# Mutating a nanobody against a YlxR domain-containing protein

This site on the YlxR domain-containing protein from Eubacteriales posed a mixed chemical problem. Hydrophobic side chains on its strands and a helix lay among acidic loop residues and lysines, so a binder had to cover nonpolar surface while finding partners for the charges and backbone groups around it. All structures and binding outcomes here were computed, and none was measured.

Target sequence: MKNKRIPLRKCIGCLEMKPKNELIRIVCTKDGIISLDETGKAHGRGSYICSSIECFDKAKKQKGFNRSFGKEIPNQVYDYLKSKLGNGETL

Starting nanobody (VHH): QVQLVESGGALVQPGGSLRLSCAASGFASNDYIMRWYRQAPGKEREWVAGILWGAGYSSYEDSVKGRFTISRDDARNTVYLQMNSLKPEDTAVYYCAAHDARNIDPDDDYSYWGQGTQVTVSS

A model of the two together, with the target as the first chain:
């Protein structure tokens, strides 16, 4: 594991530990809305991924988001999230 | 600058239907979350339904699931709450709220609120 100066999180796509500031947080809020959490502070179940389409697709195929959020995620939500990553939107 | 205007509240009989509207203006972004809340007399405000506008994805509180439907009209920048099979316990002031999708926390003070519309379900 890396240096304690920067918190590390696991990318649920590639499964590598990376500095939190290199990852995108995706959150499921208590009312069931799933989206990017650009603040890093939203209350809810959070998962982290690299800001790459490759890692997003891996996480989807592995059902990583479904397990983390405890629910099935409609394809339109995956398409929405993927479009946000493809447009280069990051924190 | 952001303005939300609810409308459509009325007195209806149990088993009846009603459609609420929340017209939105002044947003700098097309990507936001619209939520409906309600507050009955003597009770705390509670979440009812929400829609992630960009995805067309909606979620519902368990007691209204199957009876209420949230939807959007992109041309009018308006969110609707269709309420069917209404019950006396649905009586409340209904509020819409809007959050920028980049800050999605329903507990965050950054949301914008309308003034509310009264729904009364009474025999």
């Amino acid at each position: 594991m890396k240096n304690k100066r920067i918190p590390l999180r696991k990318c649920i796509g590639c499964l590598e530990m990376k500095p939190k500031n290199e990852l995108i947080r995706i959150v499921c809020t208590k009312d069931g809305i799933i989206s990017l959490d650009e603040t890093g502070k939203a209350h809810g179940r959070g998962s982290y991924i690299c800001s790459s389409i490759e890692c997003f697709d891996k996480a989807k195929k592995q059902k990583g988001f479904n397990r983390s959020f405890g629910k099935e995620i409609p394809n339109q939500v995956y398409d929405y999230l993927k479009s946000k990553l493809g447009n280069g939107e990051t924190l | 600058q952001v303005q939300l205007v609810e409308s459509g509240g009325a007195l209806v009989q149990p088993g009846g239907s009603l459609r609420l509207s929340c017209a939105a203006s002044g947003f700098a972004s097309n990507d936001y979350i619209m939520r409906w809340y309600r507050q009955a007399p003597g009770k705390e405000r509670e979440w009812v339904a929400g829609i992630l506008w960009g995805a067309g994805y909606s979620s519902y509180e368990d007691s209204v699931k199957g009876r209420f439907t949230i939807s959007r009209d992109d041309a009018r920048n308006t969110v609707y709450l269709q309420m069917n099979s209404l019950k006396p316990e649905d009586t409340a002031v209904y509020y819409c709220a809007a959050h920028d999708a980049r800050n999605i926390d329903p507990d965050d003070d950054y949301s914008y609120w309308g003034q509310g519309t009264q729904v009364t379900v009474s025999s």

Numbering is sequential along each chain and follows no antibody scheme. Both chains happened to have a D31 and an I33.

In the starting model, binder D31 in CDR1 hydrogen-bonded to target Y80 and formed a salt bridge with target K84, while the two I33 side chains met. Binder R35, W47 and S59 surrounded target D31. In CDR2, L52 and A55 leaned against target Y80, and binder Y57 lay over target P74 and V77. CDR3 reached target V27, T29, E38 and A42. This design was the first baseline, meaning the best so far, from which each variant was made and against which it was judged. All mutations were in the binder.

## L52D+Y57G+S59R

The CDR2 variant L52D+Y57G+S59R ranked far lower than the baseline. L52 had rested against target Y80, and S59 had hydrogen-bonded to the backbone of target D31. Y57 had bonded to target K71 and the G32 backbone while covering P74 and V77. The variant could not be placed reliably on the target. Losing nonpolar surface while adding charges was a plausible cause, but no single mutation could be blamed.

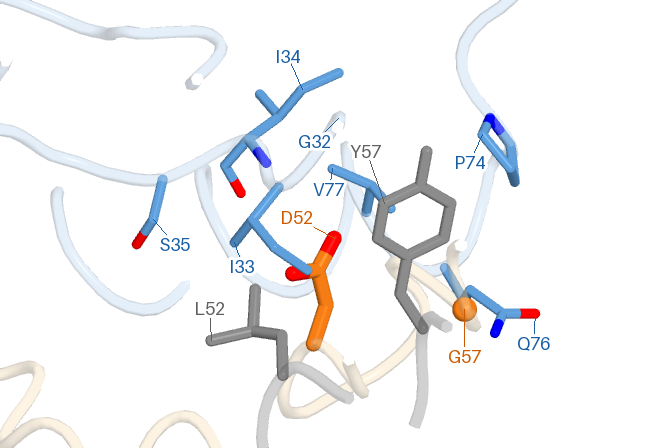
Y57G and L52D laid onto the earlier pose near target G32, P74 and V77, with old side chains gray, new ones orange and target residues blue. In every panel, a dashed line is a polar contact in that particular model; the description keeps to bonds found in a majority of the models.

## R102N

R102N was disfavored by the calculation. The CDR3 arginine had lain against target E38, and with asparagine there was no dependable model of the complex. A short, neutral amide may have been less able to reach and complement the glutamate.

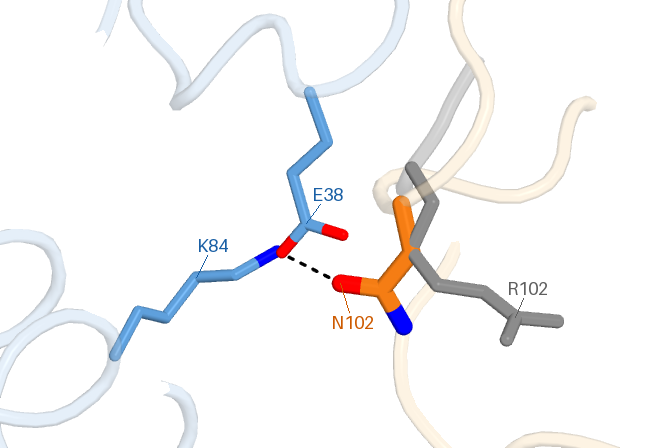
R102N with target E38 and K84.

## R102H

R102H was predicted to be neutral, so the baseline kept arginine. Histidine preserved the contact with target E38 and added a hydrogen bond to it. Since histidine is mostly uncharged at neutral pH, this suggested that a sizeable hydrogen-bonding side chain could serve here without a full positive charge.

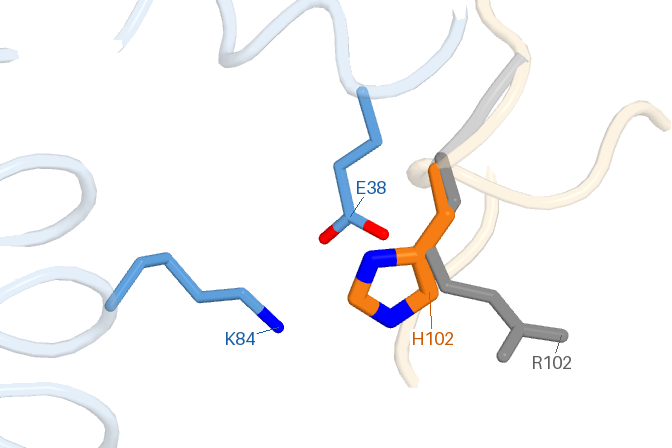
R102H shown with target E38 and K84.

## G50F+S59D+D107E

G50F+S59D+D107E came out behind in the prediction. In CDR2, G50 had only grazed target I33, and S59 had bonded to the backbone of target D31. D107 in CDR3 had no consistent partner. The new binding geometry was uncertain. Phenylalanine might have crowded the interface, or the new aspartate might have been repelled by target D31, but these effects were not separated.

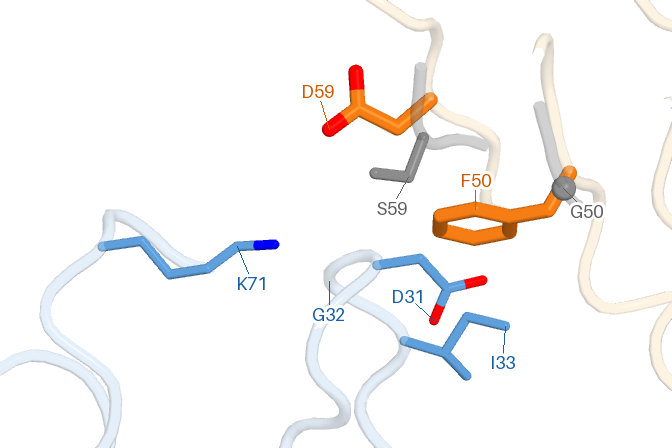
S59D and G50F with target D31, G32, I33 and K71.

## R102D

The calculation strongly disfavored R102D. No trustworthy arrangement emerged to replace the one with arginine against target E38. Aspartate is about the size of asparagine, so its larger penalty was consistent with repulsion between neighboring carboxylates.

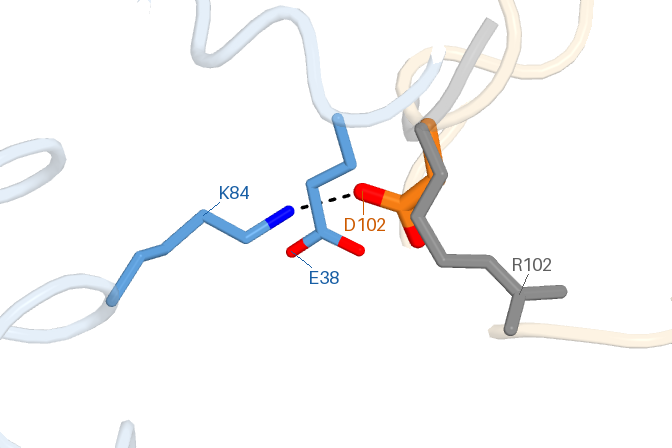
R102D alongside target E38 and K84.

## L52V+R102F+N103I

L52V+R102F+N103I fell far behind the baseline in the prediction. L52 had contacted target Y80, R102 had contacted target E38, and N103 had brushed target T39. The variant's own contacts could not be established. Valine may have been too short to reach the tyrosine, and phenylalanine offered the glutamate no conventional hydrogen bond, though neither idea was tested alone.

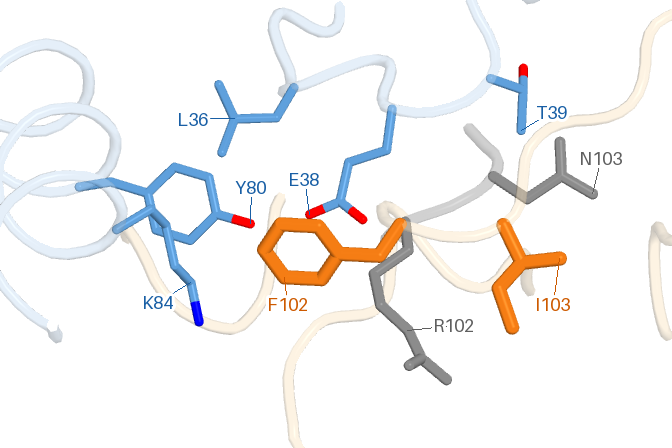
R102F and N103I with target L36, E38 and T39.

## R35L+R102K+D105G

R35L+R102K+D105G was predicted to be strongly deleterious. R35 in CDR1 had formed a salt bridge with target D31, while R102 and D105 had met target E38 and A42, respectively. The model did not settle on a clear complex. Lysine conserved the charge at 102, but leucine could not replace the salt bridge, and glycine may have loosened CDR3. Any of the three could have contributed.

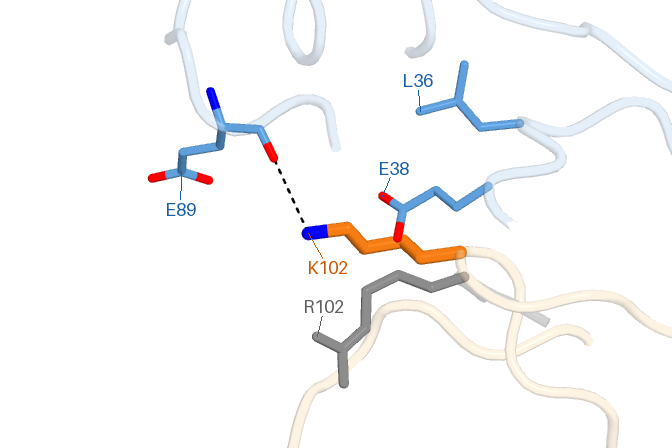
R102K with target L36, E38 and E89.

## D108E

D108E ranked level with the baseline and was not kept. This CDR3 aspartate had no persistent target contact, and the longer glutamate only just reached target K41. Keeping the same charge at the edge of the interface apparently changed little.

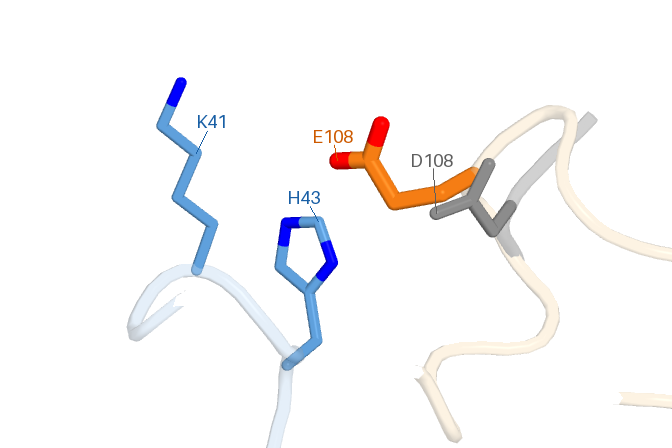
D108E with target K41 and H43.

## A55W+Y57N

With A55W+Y57N, the design ranked far lower. A55 had sat against target Y80, and Y57 had spanned target G32, K71, P74 and V77. No reliable placement was found for the variant. Tryptophan may have been too large for the space beside the helix, and asparagine too short to stand in for tyrosine.

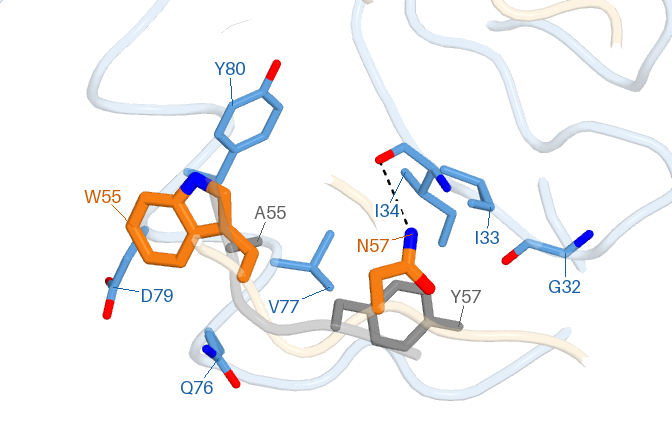
Y57N and A55W with target G32, I33, V77 and Y80.

## A55F

A55F alone was predicted to be deleterious. Alanine had fitted against target Y80, whereas phenylalanine left the binding mode unresolved. Aromatic rings can stack well when there is room, but this position seemed to suit a small side chain.

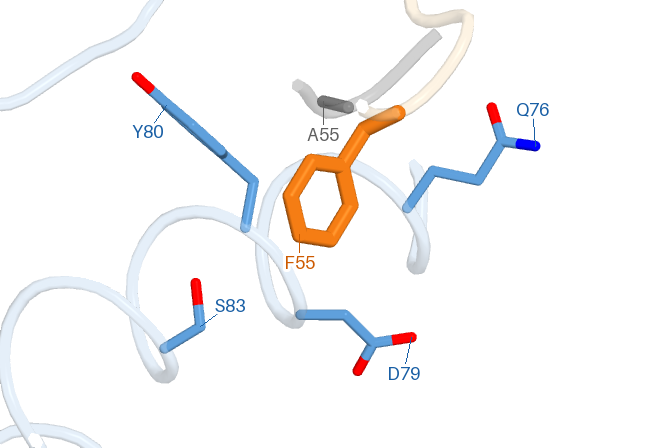
A55F with target Q76, D79, Y80 and S83.

## W53V+R102S+I104P

W53V+R102S+I104P came out far ahead in the prediction and became the baseline. In CDR3, I104 had contacted target V27 and T29, and proline kept both while extending to target S35, D37 and A42. Binder S102 stayed against target E38 and made a backbone-to-backbone hydrogen bond with it. Elsewhere, binder R35 gained close packing with target D31. Neither tryptophan nor valine at CDR2 position 53 touched the target consistently.

Proline restricts the backbone and may have held CDR3 in a shape that matched this surface. That would also explain why a short residue at 102 was now tolerated, since its main chain was making the bond. Still, the gain belonged to the three mutations together.

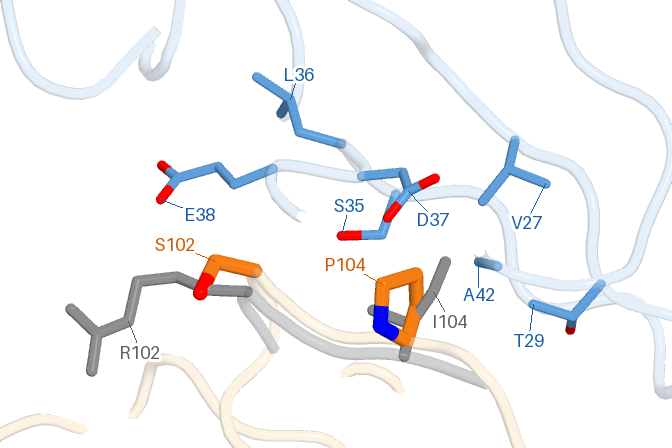
I104P and R102S with target V27, T29, S35, D37, E38 and A42.

## Y57Q

Y57Q made no appreciable difference to the ranking, and tyrosine stayed. Glutamine gave up the contacts with target G32, K71 and P74 but kept V77, settled against target I33 and I34, and hydrogen-bonded to the I34 backbone. Binder L52 also gained contact with target I33, while binder S59 lost contact with target G32. One set of interactions apparently compensated for the other, so an aromatic ring was not essential here.

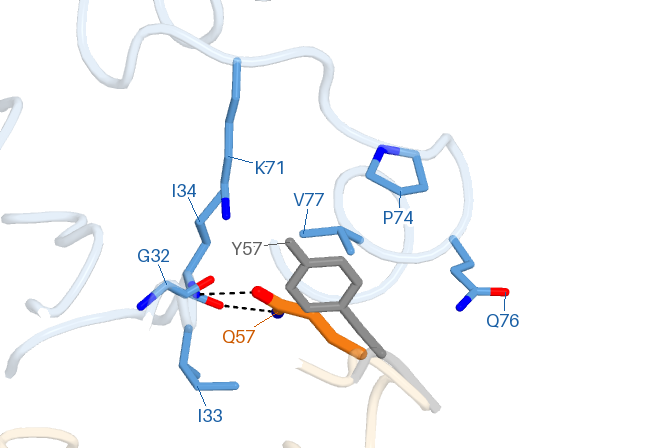
Y57Q with target G32, I33, I34, K71, P74 and V77.

## S102R

The reversion S102R was favored by the calculation and was carried forward. Arginine retained serine's backbone hydrogen bond and packing with target E38 and added a salt bridge to it, although binder P106 lost contact with target D31. Charge pairing was the likely benefit. The result also implied that the earlier triple variant had advanced despite its serine.

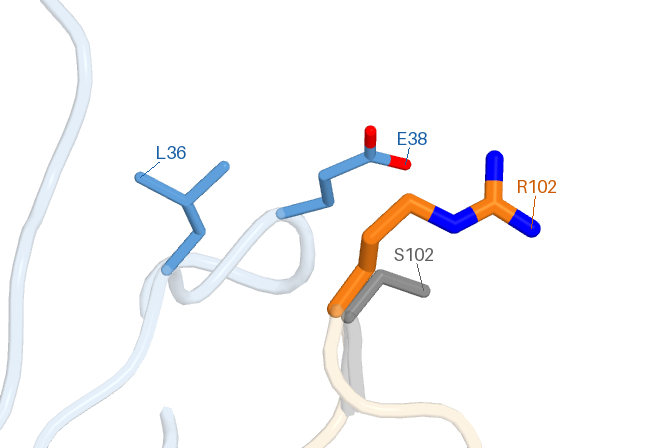
S102R with target L36 and E38.

## A101H

A101H ranked lower than the baseline. Both alanine and histidine at this CDR3 position hydrogen-bonded through their backbone to target S35, and the variant even gained a bond from binder Y57 to the backbone of target G32. The contacts did not explain the decline.

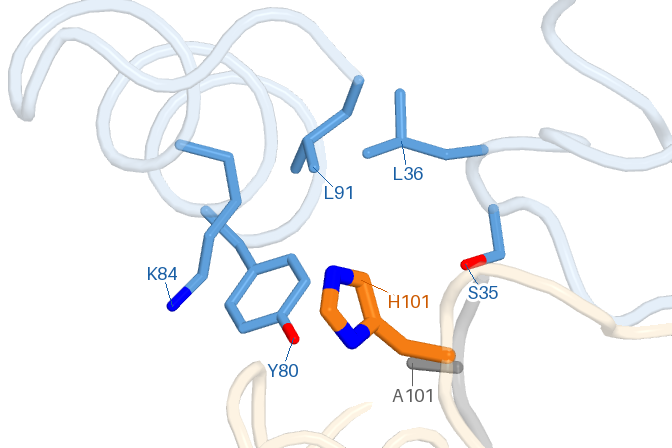
A101H with target S35, L36, Y80, K84 and L91.

## G50N+Y57G

G50N+Y57G was heavily disfavored by the calculation. G50 had lain just within reach of target I33, and Y57 had bonded to target K71 and covered P74 and V77. The variant's position on the target was too uncertain to interpret. Unlike glutamine, glycine at 57 had no side chain to make replacement contacts, a plausible cost, although asparagine at 50 could also have interfered.

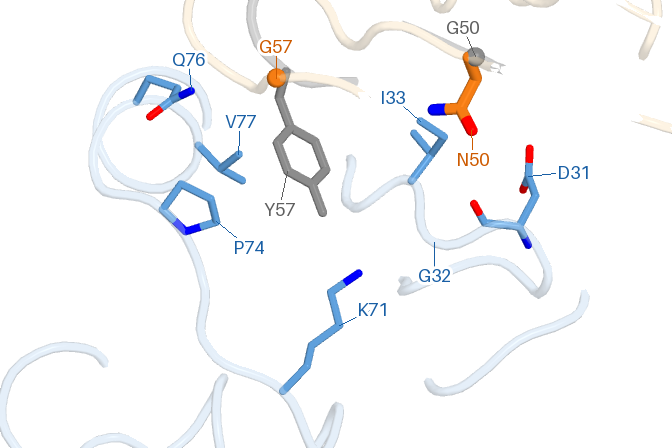
Y57G and G50N laid onto the earlier pose, with target I33, K71, P74 and V77.

## V53I+R102S+D107N

The prediction put V53I+R102S+D107N behind the baseline. Position 53 still had no regular partner, and serine at 102 kept the backbone bond to target E38 but lost the salt bridge. Binder D107 had by now acquired a salt bridge with target K30, whereas asparagine merely skimmed target H43. Binder P106 also lost contact with target K30. The missing charge pairs probably mattered, in line with the isolated comparison of serine and arginine at 102.

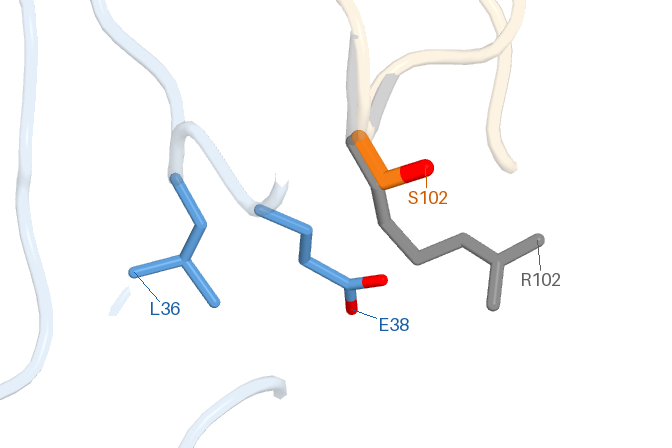
R102S with target L36 and E38.

## G54E+D100L

G54E+D100L was predicted to be beneficial, and both mutations were kept. G54 in CDR2 had scarcely reached target Y80, but glutamate lay against that ring and formed a salt bridge with target K84. Its methylene groups and terminal carboxylate seemed well matched to a tyrosine and a lysine one helical turn apart. CDR3 position 100 had no lasting target contact before or after, though an indirect contribution from leucine could not be excluded.

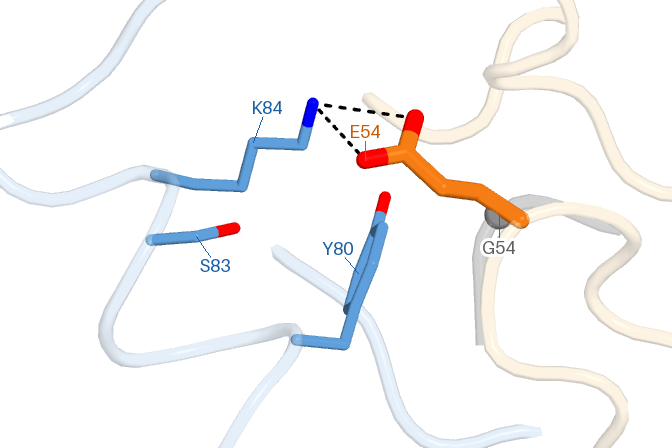
G54E with target Y80, S83 and K84.

## The resulting design: W53V+G54E+D100L+I104P

The best design overall carried W53V+G54E+D100L+I104P, with the original arginine restored at 102. It ranked far higher than the start, and its interface was predicted with confidence.

Final sequence: QVQLVESGGALVQPGGSLRLSCAASGFASNDYIMRWYRQAPGKEREWVAGILVEAGYSSYEDSVKGRFTISRDDARNTVYLQMNSLKPEDTAVYYCAAHLARNPDPDDDYSYWGQGTQVTVSS

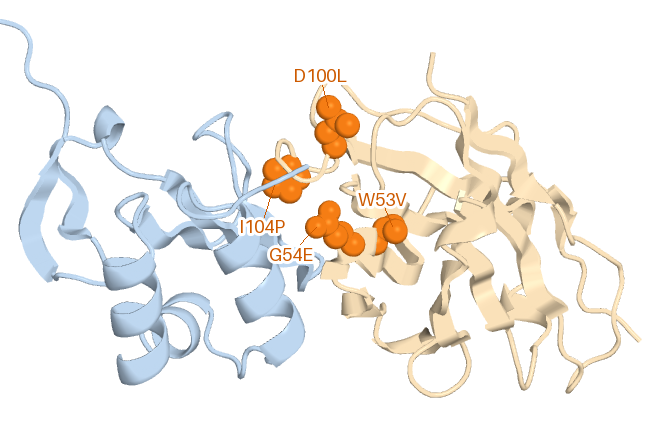
The whole final complex, with the target pale blue, the binder pale orange and side chains that differ from the start as orange spheres.

## What the predictions favored against this target

At the target helix, the predictions favored covering Y80 with binder D31, L52, E54 and a small A55, with the two acidic residues also pairing with target K84. Binder position 57 suited a side chain able to both pack and hydrogen-bond, and tyrosine and glutamine did about equally well.

At the acidic loops, the favored design paired binder R35 with target D31, supported by binder W47 and S59, and binder R102 with target E38. Its CDR3 lay close to the target, with backbone hydrogen bonds from A101 and R102, proline at 104 against target T29 and S35 through D37, and binder D105 bonded to target H43.

Single mutations argued against asparagine and especially aspartate at binder position 102, phenylalanine at 55 and histidine at 101. With less certainty, because the evidence came from combinations, the predictions also favored keeping binder R35, G50, L52 and S59 and avoiding glycine or asparagine at 57.